# Designing an antibody Fv against a ricin B lectin domain

The target is a ricin B lectin domain-containing protein from Agaricomycetes: MSSSLSSGQRYKFTNVKGGTILDLSGGDNRSLIGYEDHGGDNQRWILENGNDNQWFIKNAQSGQYINVDGQPQNGAALIVGGDQFVWNIWPDERDQSHFRIFDPNTDLNFDLADHGNPTPGTKVQLWDKTPGKGQTWIIEEA

The starting Fv, numbered sequentially along each chain, is: VH: EVQLVESGAEVKKPGSSVKVSCKASGGTFSKSVITWVRQAPGQGLEWVGGFKVYKGTANYAQKFQGRVTITADESTSTAYMELTSLTSEDTAVYYCARALRPRTRYFDPWGQGTLVTVSS VL: DIQLTQSPSSLSASVGDRVTITCQASQDVWFFLNWYQQKPGKAPNLLIYDANKLHTGVPSRFRGSGSGTDFTFTISSLQPEDIATYYCQQSFFEERTFGQGTRLEIK

Co-folded model of the target and the binder:
């Protein structure tokens, strides 16, 4: 099946292992964390572009784009900022109904820290691809 | 401009091994994937495996698992493919090819090919 | 293990003809399907990537289409220099695979 993601559409990203959703922290309005779904616009993400699997991911509340804090490397924090960053959204090979989000220049992908820890407030970071479901996401219109 | 230059043709006896080199020039070697594809006379293309230079790891087609080792030396921008326990069925042209970035899913450029002939 | 089956295995056509080659994957590869041209004695050369993207410098008479398991490669007006073998290749799975090839000749 081809991807059904559309430019301009709003989504929520649910971590397959942790069960929390991708959340722009209300504590600092900068860091990305896993948190319980409360329906807020800080937990909703607008996908833009999509040509050649090149996506920008914009927070629906702040209007800022997902970026990397510093250099892309294992453990690098994901943040929002004014500058666009290109992400590749790719079906997981083991379960094609789930997605991974990669930095195309490093092959690092979105990782809910501590092996997909379900605790609200858990850091979302870049990490080397592993088989773990803490790096796979359900992406659905919301 | 990125170019890949392979080592010269080899004639080998059954049971021996061969190591083919692939030297890259231009571009950023450390961010690439170097892959190996072979073609037996009159036959199609067959993927052998690849080496993710940016991670230092290899993956291989199941058919070659246990007989092939693919490596790279970043200091010389050179990749290597070693195939052991050769038989006449391994007679082929061995191409190296490059995926420029970690998520690039196609191969460009290709080396000129290295003919490996396995005969008694 | 994923298999790619090309049709036809070989064909002859006249200069100016429209040529169509198909590639069928045994599993869904989404749009991660490439097309290469190989002339006798030469390394393969990339024509189409990601099902329908024309590689830089490739003539516009070459086209690709499809997604999932069914893909098509078309030459809109065959030229003498298009004599070659054409291969599809999937890059969704870590273990890459090629189709068996389609040999194209001029009548």

All structures and effects described here come from computational prediction rather than measurement.

1. Light-chain R96P, in CDR-L3, is predicted to boost binding over the starting design and becomes the current lead. Neither arginine nor proline makes a steady contact with the target. Nearby, light-chain F92 gains packing against target W90, while light-chain E94 loses its salt bridge to target K129. Proline restricts the backbone, so it may help indirectly by shaping the loop.

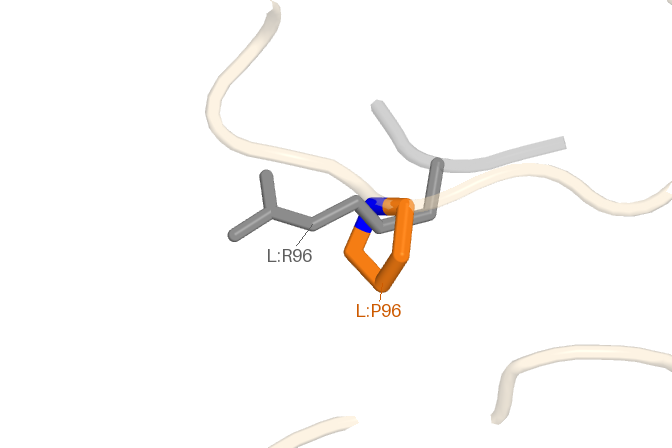
Light-chain R96P, with the old side chain in gray and the new one in orange; target residues, blue in these close-ups, are too distant to appear here. Dashes in these pictures mark polar contacts in a single prediction; the description keeps to bonds found in a majority of the models.

2. Heavy-chain K31N, in CDR-H1, is predicted to diminish binding relative to the current lead. The lysine has no stable contact, and the asparagine only grazes target N105. Heavy-chain P102 also stops packing against target D107. That loss may matter more than the faint new contact, although the contacts offer only a weak explanation.

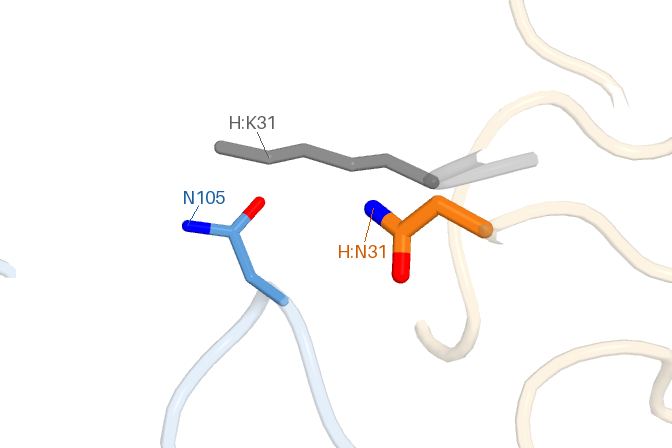
Heavy-chain K31N beside target N105.

3. With light-chain W30Q, in CDR-L1, predicted binding diminishes. The tryptophan lies against target S2, S3, P91 and F99 and forms a hydrogen bond with target Q96. Glutamine keeps that bond and the P91 contact but gives up the rest. The broad indole ring therefore seems to supply packing that a slim polar side chain cannot.

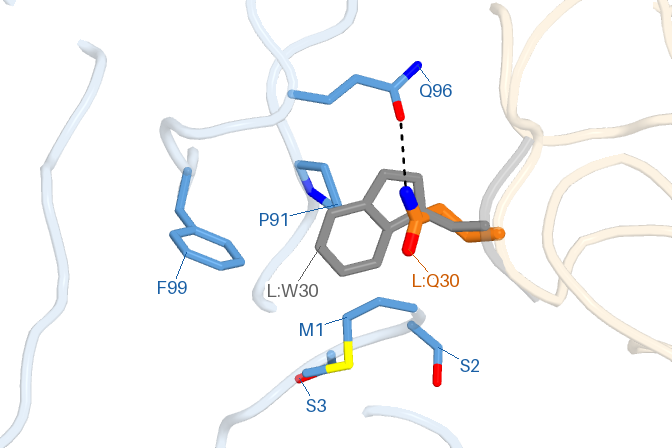
Light-chain W30Q with target S2, S3, P91, Q96 and F99.

4. Heavy-chain Y54L and light-chain F92N together are predicted to diminish binding sharply. In the current lead, the CDR-H2 tyrosine rests on target T106 and D107, and the CDR-L3 phenylalanine covers target W90, P91, E93 and Q96. The variant cannot be placed reliably on the target, so its contacts are unknown. Removing an aromatic ring from each chain may cost too much packing, but neither replacement can be singled out.

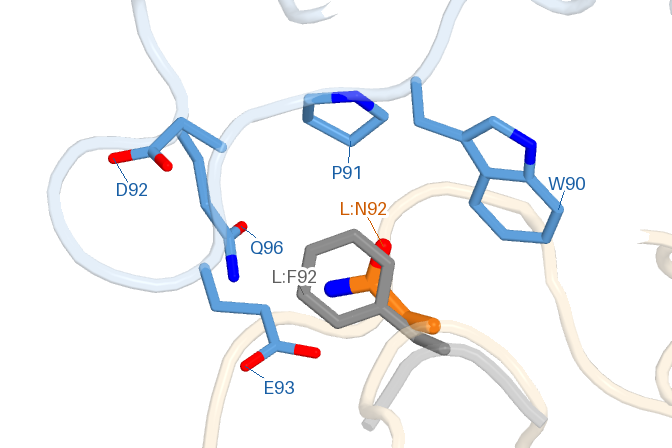
Light-chain F92N with target W90, P91, E93 and Q96.

5. For heavy-chain R101H, in CDR-H3, the prediction is diminished binding. The arginine just brushes target P104 and N105, while histidine holds no lasting contact. Heavy-chain K55 gains a salt bridge to target D107, but packing is lost between heavy-chain Y54 and target T106, heavy-chain P102 and target D107, and light-chain F92 and target W90. The arginine may matter mainly for how its neighbors sit.

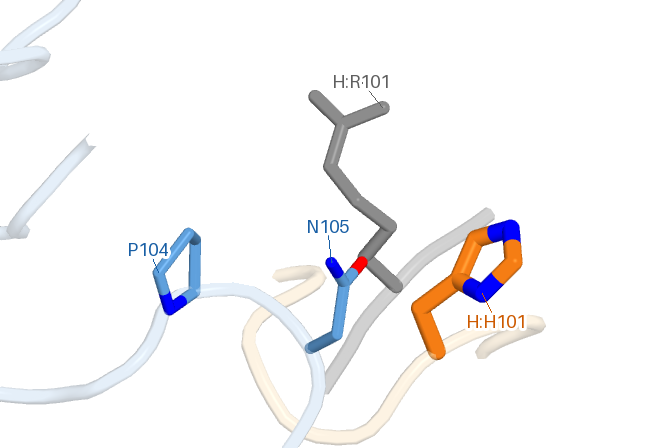
Heavy-chain R101H near target P104 and N105.

6. Light-chain W30Y is predicted to diminish binding greatly. The tryptophan's contacts with target S2, S3, P91, Q96 and F99 give way to a complex with no dependable arrangement. Tyrosine fares worse than glutamine despite being aromatic, and the contacts do not show why. Taken together, the two variants suggest that this site favors the particular size and shape of indole.

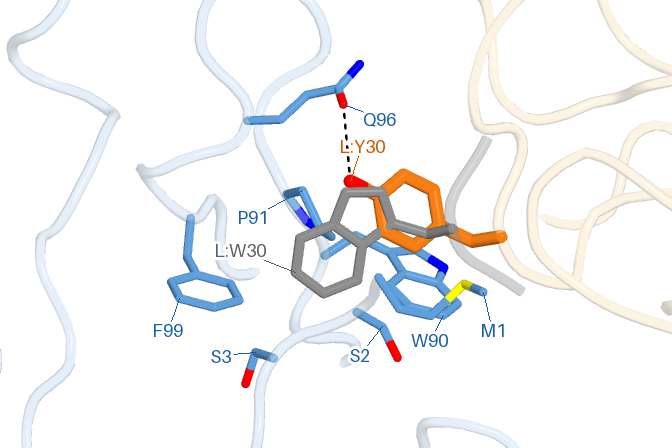
Light-chain W30Y with target S2, S3, W90, P91, Q96 and F99.

7. Light-chain S91I, in CDR-L3, is expected to diminish binding. Serine makes marginal contact with target W90, and the larger isoleucine makes no steady contact at all. Heavy-chain Y54 also loses its packing on target T106. A branched side chain may fit poorly in this part of the loop, where the added hydrophobic bulk gains nothing from the target.

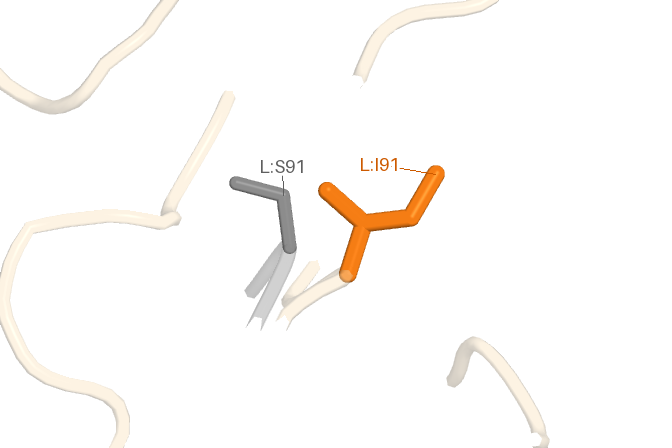
Light-chain S91I, with no target residue near enough to be drawn.

8. Heavy-chain L100P and light-chain F92I together are predicted to boost binding greatly, and this variant becomes the current lead, retaining light-chain P96. Heavy-chain position 100, in CDR-H3, has no steady contact before or after. Light-chain F92 spreads over target W90, P91, E93 and Q96, whereas isoleucine concentrates on W90, packing against it and adding a backbone hydrogen bond. Light-chain F93 now reaches target P91, and light-chain W30 gains target I89 and W90. The W30 hydrogen bond to target Q96 is lost, as is the contact of heavy-chain Y54 with target T106. The smaller isoleucine may let the light chain settle closer to the strand carrying target W90, and proline may stiffen CDR-H3, but their contributions cannot be separated.

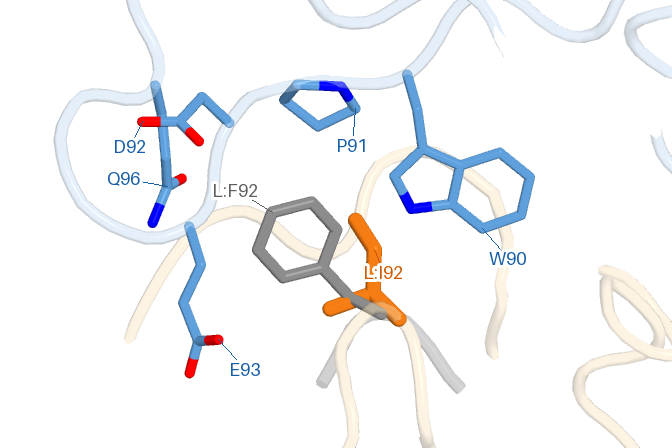
Light-chain F92I with target W90, P91, E93 and Q96.

9. Pairing heavy-chain R105V with light-chain F93G is predicted to diminish binding severely against the new lead. The CDR-H3 arginine lies against target W90, and the CDR-L3 phenylalanine covers target P91, D92, E93 and Q96. No trustworthy binding geometry emerges for the variant. Valine has less reach, and glycine removes a side chain while loosening the backbone, so either could be responsible.

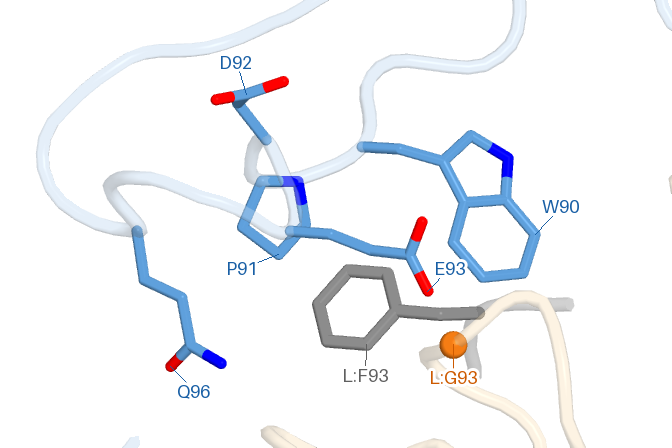
Light-chain F93G with target W90, P91, D92, E93 and Q96.

10. Heavy-chain R103K with light-chain F93D also brings a large predicted drop in binding. In the current lead, this CDR-H3 arginine packs against target W90, F102 and P104 and forms a salt bridge with target D107. The variant's placement is too uncertain to read contacts from. Lysine keeps the charge but lacks the flat guanidinium group that suits aromatic neighbors, while aspartate would put a negative charge where light-chain F93 meets target D92 and E93. Both are plausible costs.

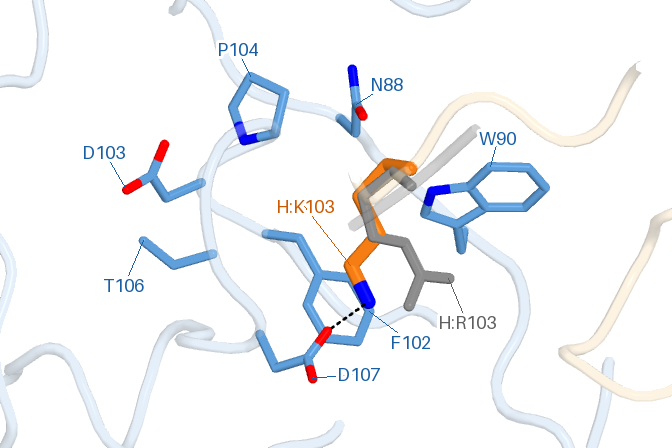
Heavy-chain R103K with target W90, F102, P104 and D107.

11. Predicted binding diminishes with light-chain F31L, in CDR-L1. Phenylalanine only skims target N53, whereas leucine packs against target M1, as light-chain W30 now does too. These gains do not explain the outcome. Contacts with a chain terminus, which is often mobile, may simply be worth little.

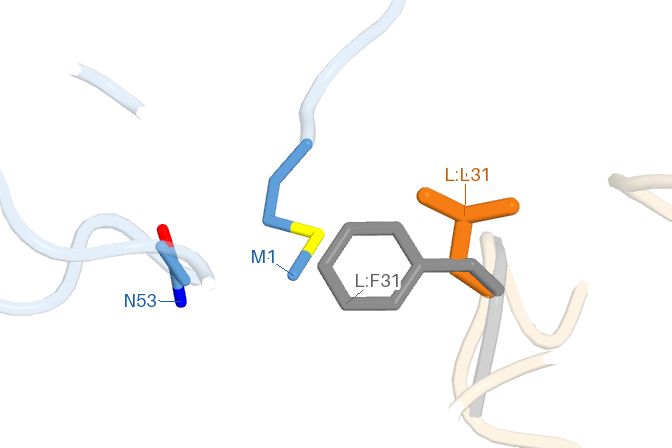
Light-chain F31L with target M1 and N53.

12. The combination of heavy-chain Y54N and light-chain D28H is predicted to diminish binding substantially. The tyrosine packs against target D107 and forms a hydrogen bond with it, while the shorter asparagine only grazes target N105 and T106. In CDR-L1, aspartate lightly touches target S2 and Q96, and histidine keeps only the faint Q96 contact. Heavy-chain K52 gains a salt bridge to target D107, and heavy-chain K55 bonds to target D128 and the T106 backbone, yet light-chain W30 leaves target I89 and W90. Losing the tyrosine is a plausible cause, consistent with variant 4, though it is never replaced alone.

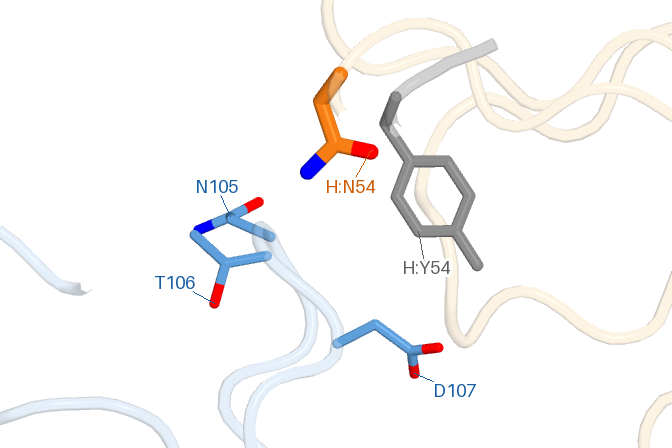
Heavy-chain Y54N with target N105, T106 and D107.

13. On its own, heavy-chain R103I is predicted to diminish binding greatly. Isoleucine keeps target W90 and P104 and adds target N88, but loses the arginine's contact with target F102 and its salt bridge to target D107. Heavy-chain P102, heavy-chain R105 and light-chain W30 lose packing on target D107, W90 and I89, respectively. New salt bridges from heavy-chain K52 and K55 to target D107 and D128 do not compensate, nor does a backbone hydrogen bond between light-chain D28 and target Q96. Arginine appears to suit this site because it combines reach, flat packing and positive charge.

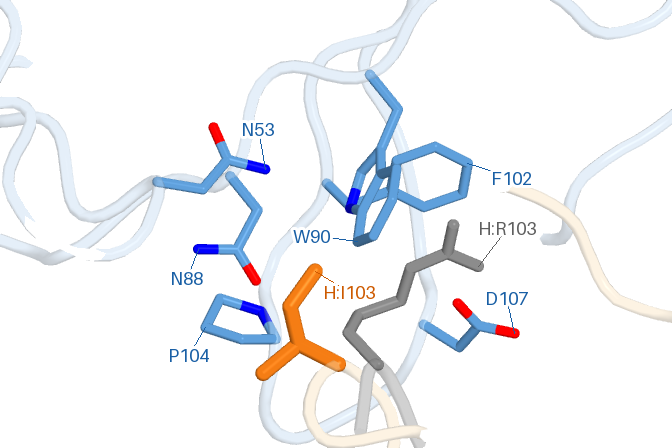
Heavy-chain R103I with target N88, W90, F102, P104 and D107.

14. Light-chain I92F and E94T, both in CDR-L3, are together expected to diminish binding markedly. The restored phenylalanine returns to target P91, E93 and Q96, giving up the isoleucine's packing and backbone bond at target W90. Threonine exchanges the glutamate's salt bridge with target K129, present again in the current lead, for hydrogen bonds to target E93. Despite scattered gains elsewhere, light-chain W30 loses target I89 and W90, and light-chain F93 loses target P91. This undoes the gains in contact seen in variant 8 and supports a role for isoleucine, although the threonine may share the cost.

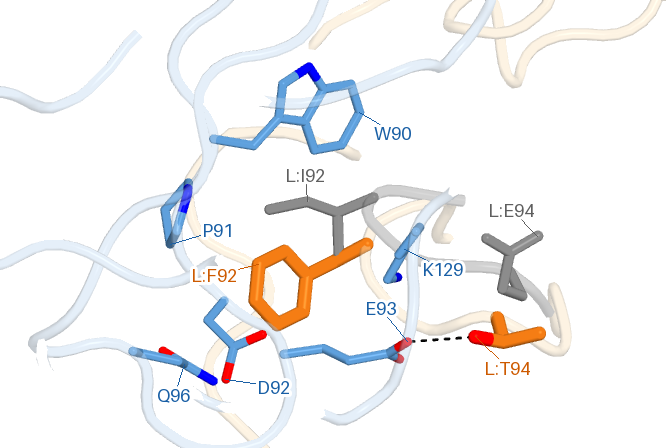
Light-chain I92F and E94T with target W90, P91, E93, Q96 and K129.

15. Heavy-chain R103N combined with light-chain I92F is predicted to diminish binding steeply. Asparagine preserves packing with target W90, F102 and P104 but cannot form the salt bridge to target D107. Phenylalanine again shifts from target W90 to P91, E93 and Q96, and light-chain F93 loses target P91, D92 and Q96. Heavy-chain K52 and K55 once more pair with target D107 and D128 without rescuing the design. Either replacement may contribute, and the two adjacent phenylalanines may compete for the same surface.

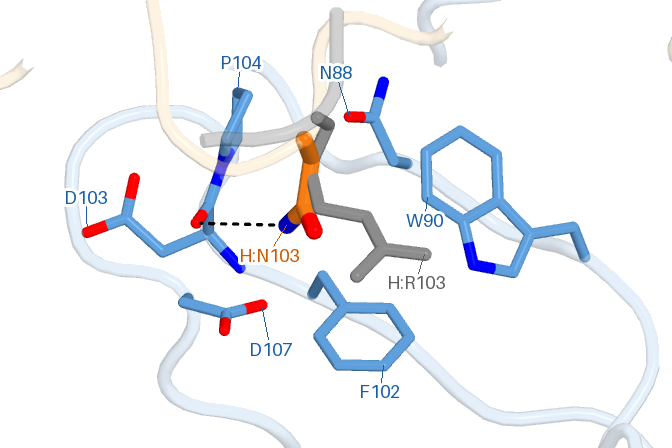
Heavy-chain R103N with target W90, F102, P104 and D107.

The best design overall is variant 8, which carries light-chain R96P, light-chain F92I and heavy-chain L100P. Its interface is modelled with confidence, and its predicted binding is far better than that of the starting design.

Its sequence is: VH: EVQLVESGAEVKKPGSSVKVSCKASGGTFSKSVITWVRQAPGQGLEWVGGFKVYKGTANYAQKFQGRVTITADESTSTAYMELTSLTSEDTAVYYCARAPRPRTRYFDPWGQGTLVTVSS VL: DIQLTQSPSSLSASVGDRVTITCQASQDVWFFLNWYQQKPGKAPNLLIYDANKLHTGVPSRFRGSGSGTDFTFTISSLQPEDIATYYCQQSIFEEPTFGQGTRLEIK

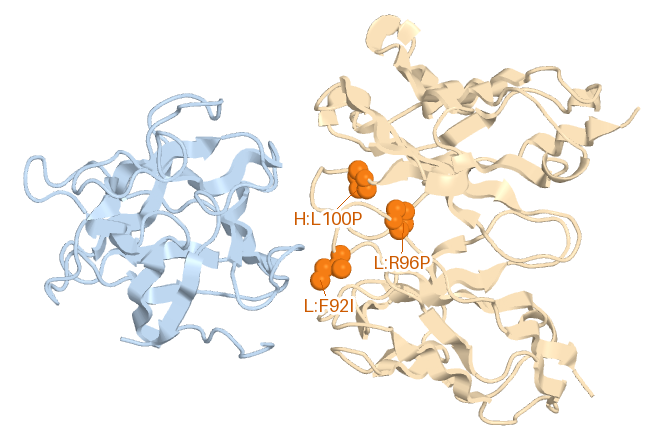
The final complex, with the target in pale blue, the binder in pale orange and the side chains that differ from the start as orange spheres.

The predictions favor a binder that surrounds target W90, using heavy-chain R103 and R105 and light-chain W30, F32 and I92. The clearest preferences are for tryptophan at light-chain 30, covering target I89 to P91 and F99, and arginine at heavy-chain 103, linking the aromatic patch to target D107. Paired replacements suggest a compact hydrophobic residue at light-chain 92, an aromatic one at light-chain 93 and a hydrogen-bonding tyrosine at heavy-chain 54. Prolines at light-chain 96 and heavy-chain 100 accompany the predicted gains, perhaps by shaping the loops. At the margins, light-chain K53 and E94 complement target D52 and K129.

The predictions disfavor smaller substitutes for light-chain W30 or heavy-chain R103, added bulk at light-chain 91 and, less certainly, a negative charge at light-chain 93. New heavy-chain lysine salt bridges and contacts with the target's N-terminus are not predicted to repay changes that disturb the existing fit.